The surface covered by the binder lay on an opioid growth factor receptor-related protein from Gammaproteobacteria. It was a largely hydrophobic patch, formed by helices and adjoining loops and bordered by polar residues. The binder was a nanobody of 117 residues, numbered here sequentially rather than by an antibody scheme. No design was made or assayed, and every structure and binding outcome was computed.

Target sequence: HFWLEHDHKYIQVLFPIDEGTKFNQHAPLVTQADREAFANSEELRIAHLKVLDLLLDFWGLQRDGCEISSLLELSPANHVWLKSHDHNQLRLTRAIRSLYLLGNEQIAANLCDFLVAAARETGMVSDKTVEYWRNALKG

Starting nanobody: QVQLQESGGGLVQPGGSLRLSCAASGSVSDLKLMGWYRQAPGKQREPVAISTFAGFSYYAEPVKGRFTISRDNAQNKVYLQMNSLKPEDTAVYYCWLLQLELDEESWGQGTQVTVSS

Predicted starting complex, target first:
């Protein structure tokens, strides 16, 4: 049982961002001090990427350096997020935002670019989700 | 194998405080979540507080503002400071650890917390 499928609270702790939600105002929030700590610590940035790699595998993706790819054909069978609505689409948005804030900006941008290209190629992901993914890189 | 040892439970009056401690021993990964779950009589076990390798924390809604999770990375310990305790906080509290790379959970034996006048 992969832990992401059973308890989405872990994503909020592993990929913190700079805003809460209407329904979880107490989720941990990234501060300027957190951004500086990650910018100054290669160890923290590497640990964050190791967690990303576990999630990428679950999402049917892989990372090599800064590059994001899929070894498998783009399909709903191989990629749970390739559909009109799926909770993993919001989790991907959160991952992009957290990576961007915490010192892995190029990887965040490359992940977003891959997802947007996959959405355009397959036509299976809503425009709203693509907008959320793109907006995760802003600010 | 990871082993978890808890301490600090007991009986306390409403409004009181308790501090739980948990020490992890064995082959403990740096990529881990540590925290506390609880189970009240007749209820399902539920998360209370979870802390990450970078010190970010999650709190269940009923305990936000009253409970604080903290950790000592050098000693592989996690603590739960429980303030303003209420009768509904009465439960067995379990230390919990998830090794992310192994997708492997470990549980303590549990410590009873009873809040009663």
């Amino acid at each position: 049982h992969f832990w992401l499928e059973h308890d989405h609270k872990y994503i909020q702790v592993l990929f913190p961002i700079d805003e809460g939600t209407k329904f979880n105002q107490h989720a941990p929030l990234v501060t300027q001090a957190d951004r500086e700590a990650f910018a100054n610590s290669e160890e923290l940035r590497i640990a964050h990427l190791k967690v990303l790699d576990l999630l990428l595998d679950f999402w049917g993706l892989q990372r090599d350096g800064c590059e994001i790819s899929s070894l498998l054909e783009l399909s709903p069978a191989n990629h749970v997020w390739l559909k009109s609505h799926d909770h993993n689409q919001l989790r991907l948005t959160r991952a992009i935002r957290s990576l961007y804030l915490l010192g892995n900006e190029q990887i965040a941008a490359n992940l977003c670019d891959f997802l947007v290209a996959a959405a355009r190629e397959t036509g299976m992901v809503s425009d709203k989700t693509v907008e959320y993914w793109r907006n995760a890189l802003k600010g | 194998q990871v082993q978890l040892q808890e301490s600090g439970g007991g009986l306390v009056q409403p409004g009181g405080s308790l501090r739980l401690s948990c020490a992890a021993s064995g082959s403990v990964s740096d990529l881990k979540l540590m925290g506390w779950y609880r189970q009240a009589p007749g209820k399902q076990r539920e998360p209370v507080a979870i802390s990450t390798f970078a010190g970010f924390s999650y709190y269940a809604e009923p305990v936000k503002g009253r409970f604080t999770i903290s950790r000592d990375n050098a000693q592989n310990k996690v603590y739960l400071q429980m303030n303003s305790l209420k009768p509904e906080d009465t439960a067995v509290y379990y230390c919990w650890l998830l090794q992310l790379e192994l997708d492997e959970e470990s549980w303590g034996q549990g410590t009873q917390v009873t809040v009663s006048s």

In the starting model, the nanobody's CDR2 lay across target V13, F38, A47 and V51, while CDR1 and CDR3 met target W3, Y10 and L14. Each mutant was built from the running best, initially this design, and compared with it.

The first mutant changed F to L at position 53 and F to G at position 56, both in CDR2. Its predicted interaction lost much strength against the running best. F53 had rested on target A47 and V51, and F56 on target P16, P28, D34 and F38. The mutant had no reliable placement, plausibly because so much hydrophobic surface had been removed.

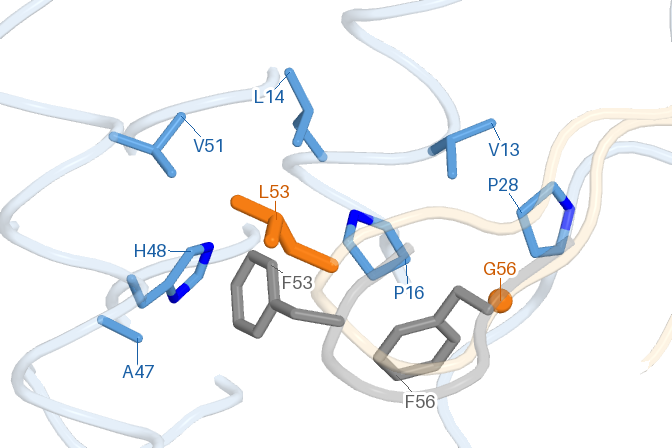
F to L at 53 and F to G at 56, overlaid on the earlier pose near target V13, P16, P28, A47 and V51, with old side chains gray, new ones orange and target residues blue. The close-ups each come from a single predicted structure, whose polar contacts are dashed; only those that persist from model to model count as bonds in the text.

Under F to W at position 53, F to H at position 56 and L to W at CDR3 position 98, the modelled interface became weaker. L98 had lain against target W3 and Y10. All three replacements were aromatic, yet the binding mode was uncertain, suggesting that rings alone did not ensure a fit.

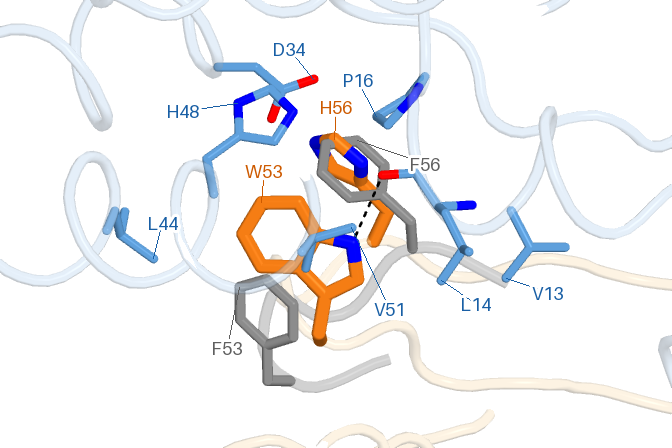
F to W at 53 and F to H at 56, with target V13, L14, P16, D34 and V51.

Owing to L to F at position 98 alone, the predicted complex weakened. No dependable model showed the new contacts, but a rigid ring may have fitted less well than the branched leucine beside target W3 and Y10.

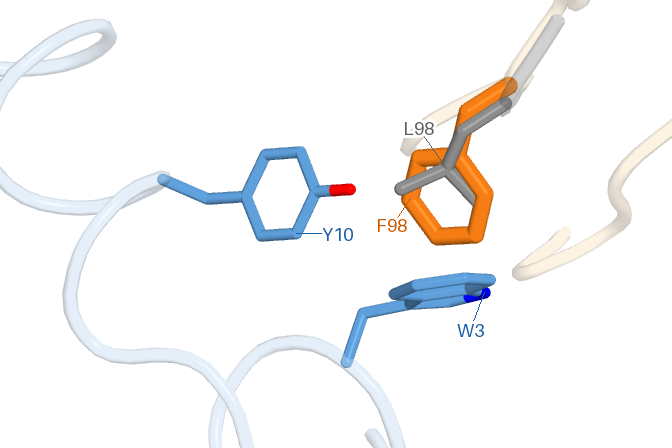
L to F at 98, with target W3 and Y10.

The next mutant combined Y to W at CDR2 position 58 with D to S at CDR3 position 103. Its predicted interaction gained greatly in strength. Y58 had touched target K9 and V13, whereas the broader W58 spanned K9 and H26. D103 had leaned on target W3, and the small, neutral S103 hydrogen-bonded to that residue's backbone.

Binder L100 and E101 also reached target V51 and L54, respectively, although binder Y37 and I50 lost their hydrogen bond and packing with target Y10. The two mutations could not be credited separately, and both entered the running best.

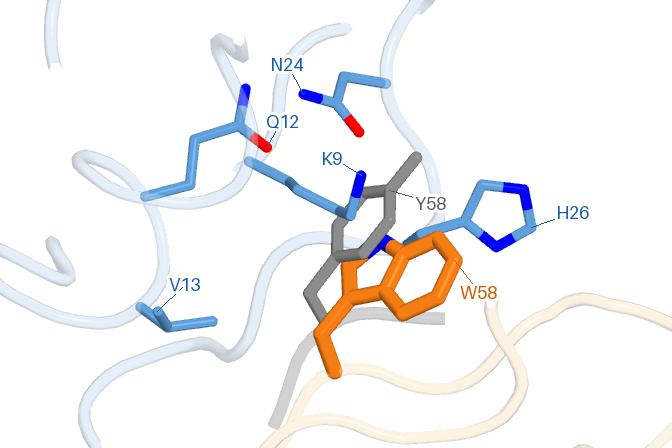
Y to W at 58, with target K9, Q12, V13, N24 and H26.

Under L to I at CDR1 position 33, I to V at CDR2 position 50 and F to W at position 53, the computed interface became far weaker. L33 had covered target Y10, V13 and L14, I50 had met K9, and F53 had met L14, A47 and V51. Reshaping these hydrophobic contacts together left no convincing pose, and the responsible mutation was unclear.

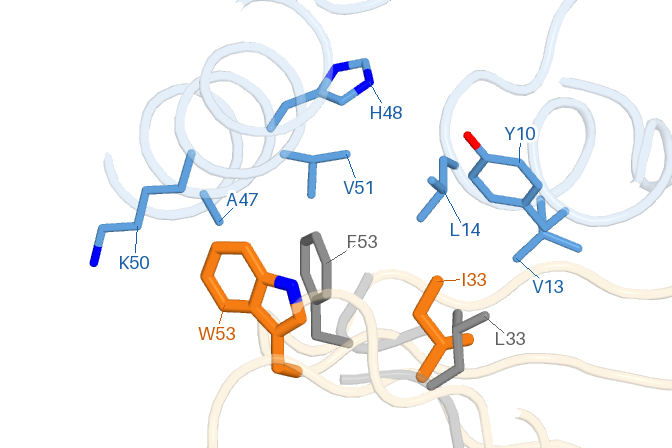
L to I at 33 and F to W at 53, with target Y10, V13, L14, A47 and V51.

Owing to L to E at CDR1 position 31 and W to L at CDR3 position 96, the predicted complex weakened sharply. L31 had lain along target K50, and W96 against target Y10. Glutamate could in principle pair with the lysine, but no trustworthy structure supported this, and the smaller leucine may have covered Y10 poorly.

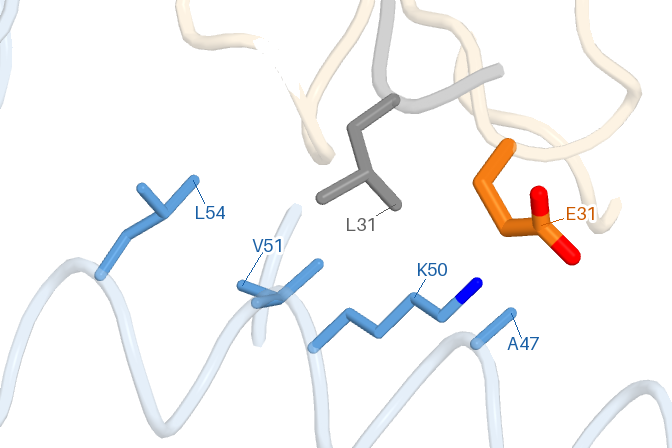
L to E at 31, with target A47, K50, V51 and L54.

Another mutant carried L to I at position 31, L to D at position 33 and T to I at CDR2 position 52. Its modelled interaction lost much of its strength, and its placement was unresolved. T52 had adjoined target V13 and L14, which L33 also covered. Burying an aspartate against these nonpolar residues would be costly, although the other mutations may have contributed.

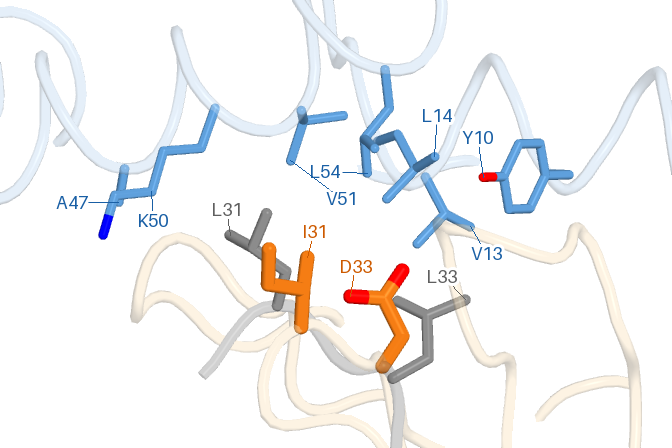
L to I at 31 and L to D at 33, with target Y10, V13, L14, K50 and V51.

Under T to F at position 52 alone, the predicted interface became weaker. The ring kept target L14 but exchanged V13 for V51. Binder F53 picked up target F38 and L44, and binder I50 regained Y10. However, binder F53 and L100 both lost V51, and S103 lost its hydrogen bond. The added bulk apparently displaced useful neighbors.

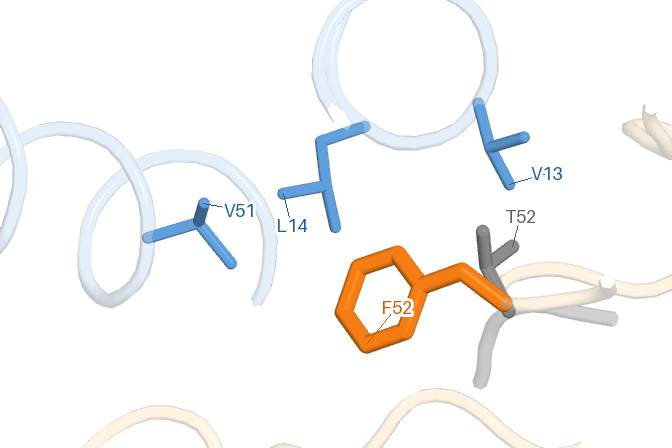
T to F at 52, with target V13, L14 and V51.

Owing to L to F at position 33 and T to G at position 52, the computed complex weakened greatly. Both original side chains had sat against target V13 and L14. No credible pose emerged, perhaps because the larger ring crowded this patch or because glycine left a gap.

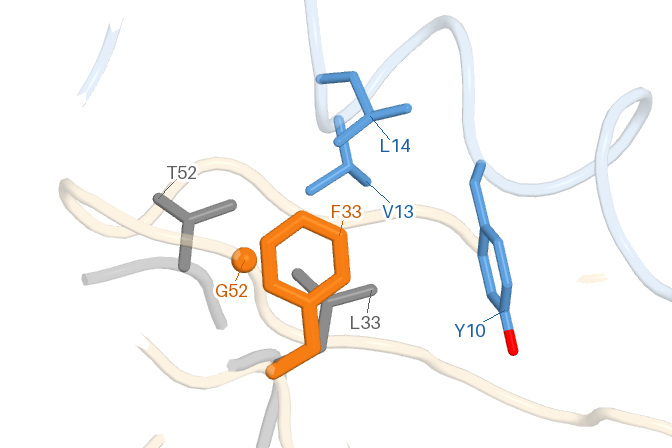
L to F at 33 and T to G at 52, with target Y10, V13 and L14.

With S to A at CDR2 position 57, the predicted interaction gained strength over the running best. Serine and alanine alike only grazed target V13 and P28, so the contacts did not explain the gain. A57 was carried forward.

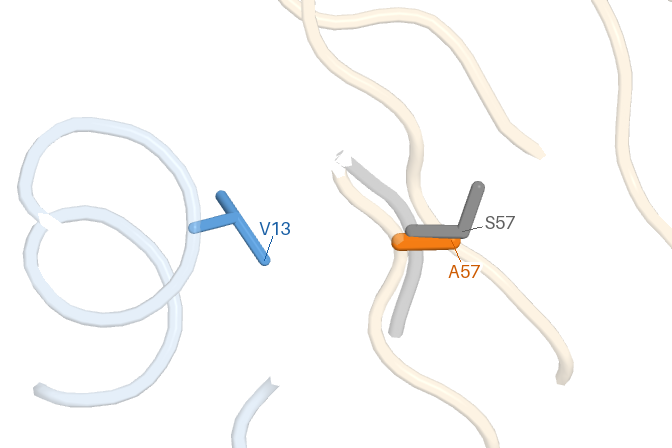
S to A at 57, with target V13.

Under I to V at position 50 and F to L at position 53, the modelled interface became much weaker. I50 had pressed on target K9, but V50 merely brushed V13. F53 had covered target A47 and V51, but L53 scarcely reached A47. Both replacements remained hydrophobic and seemed too small to maintain the packing.

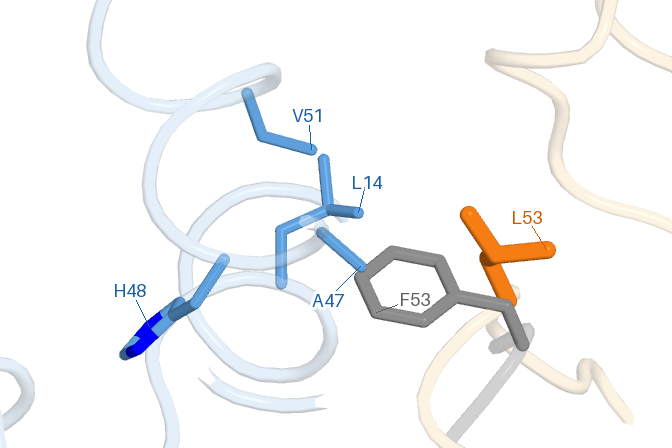
F to L at 53, with target L14, A47, H48 and V51.

After A to F at CDR2 position 54, the predicted complex stayed about as strong as before. Alanine had touched only target F38, while phenylalanine also reached L14 and H48, and binder S103 picked up target F2. The extra contacts brought no clear benefit, and the running best kept A54.

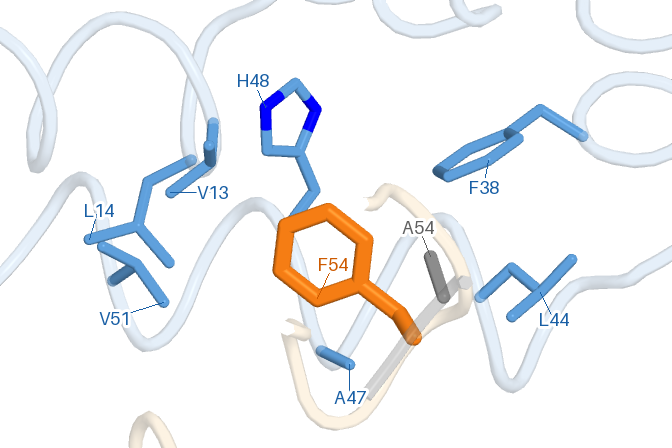
A to F at 54, with target L14, F38, L44, A47 and H48.

The following mutant brought together K to N at CDR1 position 32, L to I at position 33 and T to S at position 52. Its computed interaction gained strength. Neither residue at 32 made lasting contact, and I33 covered target Y10, V13 and L14 as leucine had. S52 gave up threonine's contact with L14 but stayed against V13 and hydrogen-bonded to its backbone.

Binder I50 added target Y10 and V13, and binder F53 regained L14, suggesting that the smaller serine let its neighbors settle closer. All three mutations were retained, with their separate effects unknown. Isoleucine at 33, also present in an earlier weakened mutant, was evidently tolerated in this setting.

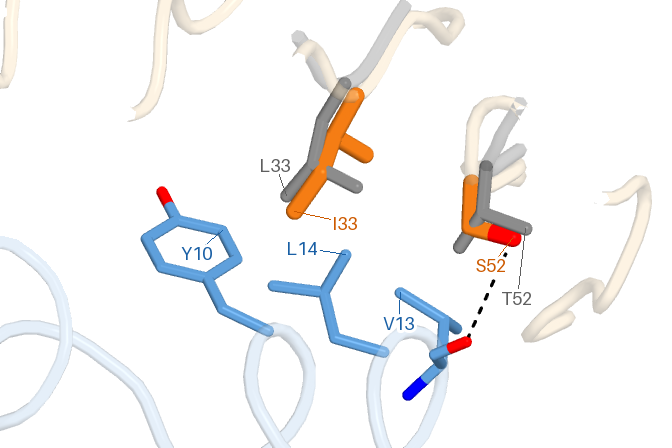
L to I at 33 and T to S at 52, with target Y10, V13 and L14.

Under F to V at position 53 and F to L at position 56, the predicted interface became far weaker. F53 had covered target L14, A47 and V51, and F56 had nestled among V13, P16, P28, D34, F38 and L102. The mutant could not be placed with confidence, probably because smaller aliphatic groups filled these sites poorly.

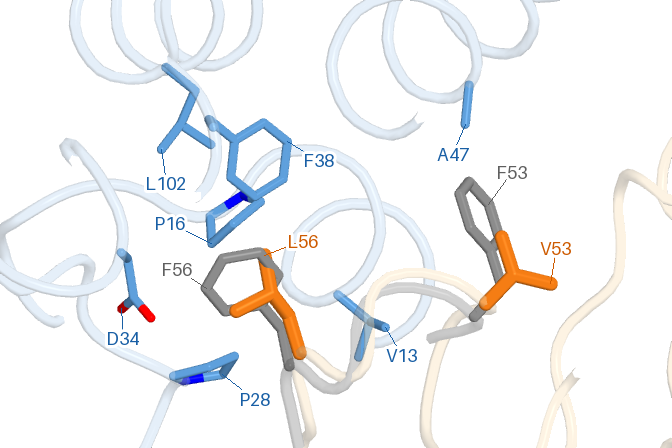
F to V at 53 and F to L at 56, with target V13, P16, P28, F38, A47 and L102.

Owing to S to L at CDR1 position 29 and A to F at position 54, the modelled complex strengthened. Position 29 had no persistent target contact before or after. F54 extended from target F38 to L14, L44, A47 and H48, while binder S52 gained L14 and binder F53 lost it.

Because F54 alone had been neutral earlier, the gain may have depended on the intervening mutations or on an indirect effect of binder L29. Both mutations joined the running best.

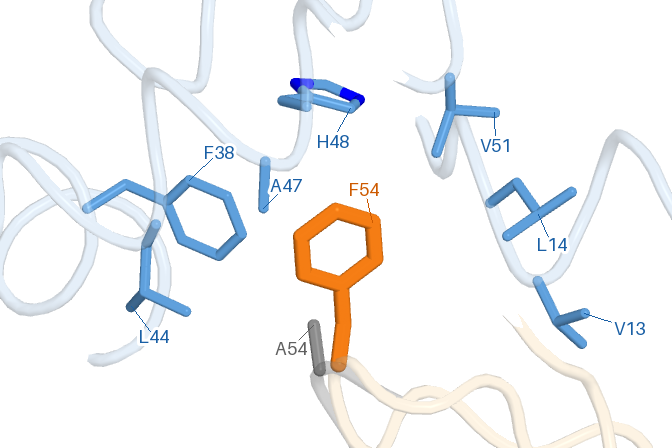
A to F at 54, with target L14, F38, L44, A47 and H48.

With L to Y at position 98, the predicted interaction lost strength against the running best. Tyrosine kept target W3 but lost Y10. Binder S52 and F54 also lost target L14, and the backbone of binder Y59 lost a hydrogen bond to target H26. As with phenylalanine and tryptophan, a ring here seemed too bulky for the site.

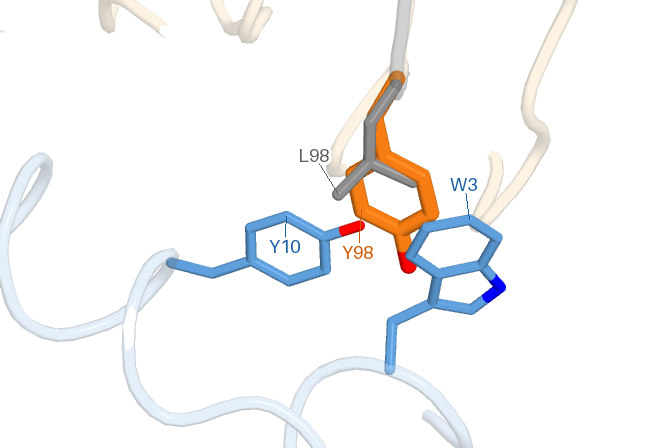
L to Y at 98, with target W3 and Y10.

Under I to T at position 50, F to Q at position 56 and L to I at CDR3 position 100, the computed interface became much weaker. I50 had covered target K9, Y10 and V13, whereas T50 only skimmed V13. Q56 hydrogen-bonded to target D34 but relinquished P28, F38 and L102. I100 kept target W3 and L14 but lost V51 and its backbone hydrogen bond to W3. The new polar contact apparently could not repay these losses.

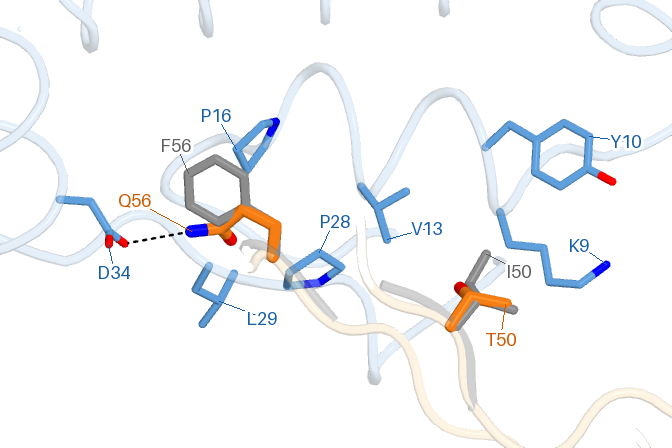
I to T at 50 and F to Q at 56, with target K9, Y10, V13, P16, P28 and D34.

The best design overall carried L29, N32, I33, S52, F54, A57, W58 and S103. It had a confidently modelled interface and was predicted to bind far more strongly than the starting nanobody.

Final sequence: QVQLQESGGGLVQPGGSLRLSCAASGSVLDLNIMGWYRQAPGKQREPVAISSFFGFAWYAEPVKGRFTISRDNAQNKVYLQMNSLKPEDTAVYYCWLLQLELSEESWGQGTQVTVSS

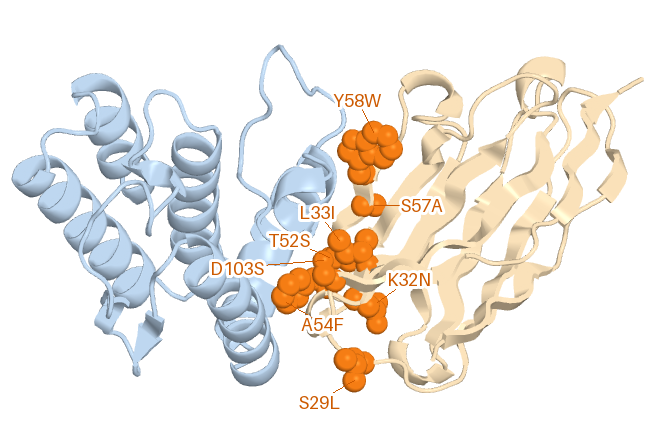
The final complex, with the target pale blue, the binder pale orange and side chains differing from the start as orange spheres.

The predictions favored a binder with closely fitted hydrophobic side chains. Phenylalanines at 53, 54 and 56 covered the target from A47 and V51 across F38 to P16 and P28, although F54 helped only in combination. Branched aliphatic residues at 31, 33, 50, 98 and 100, together with W96, covered target W3, Y10, V13, L14 and V51. W58 met target K9 and H26, serines at 52 and 103 hydrogen-bonded to the target backbone, and alanine was preferred to serine at 57.

The clearest things to avoid were aromatic rings at 52 and 98, where single mutations weakened predicted binding. Smaller or more polar residues at 50, 53, 56 and 96, and acids at 31 and 33, also appeared unfavorable, though these were tried only alongside other mutations.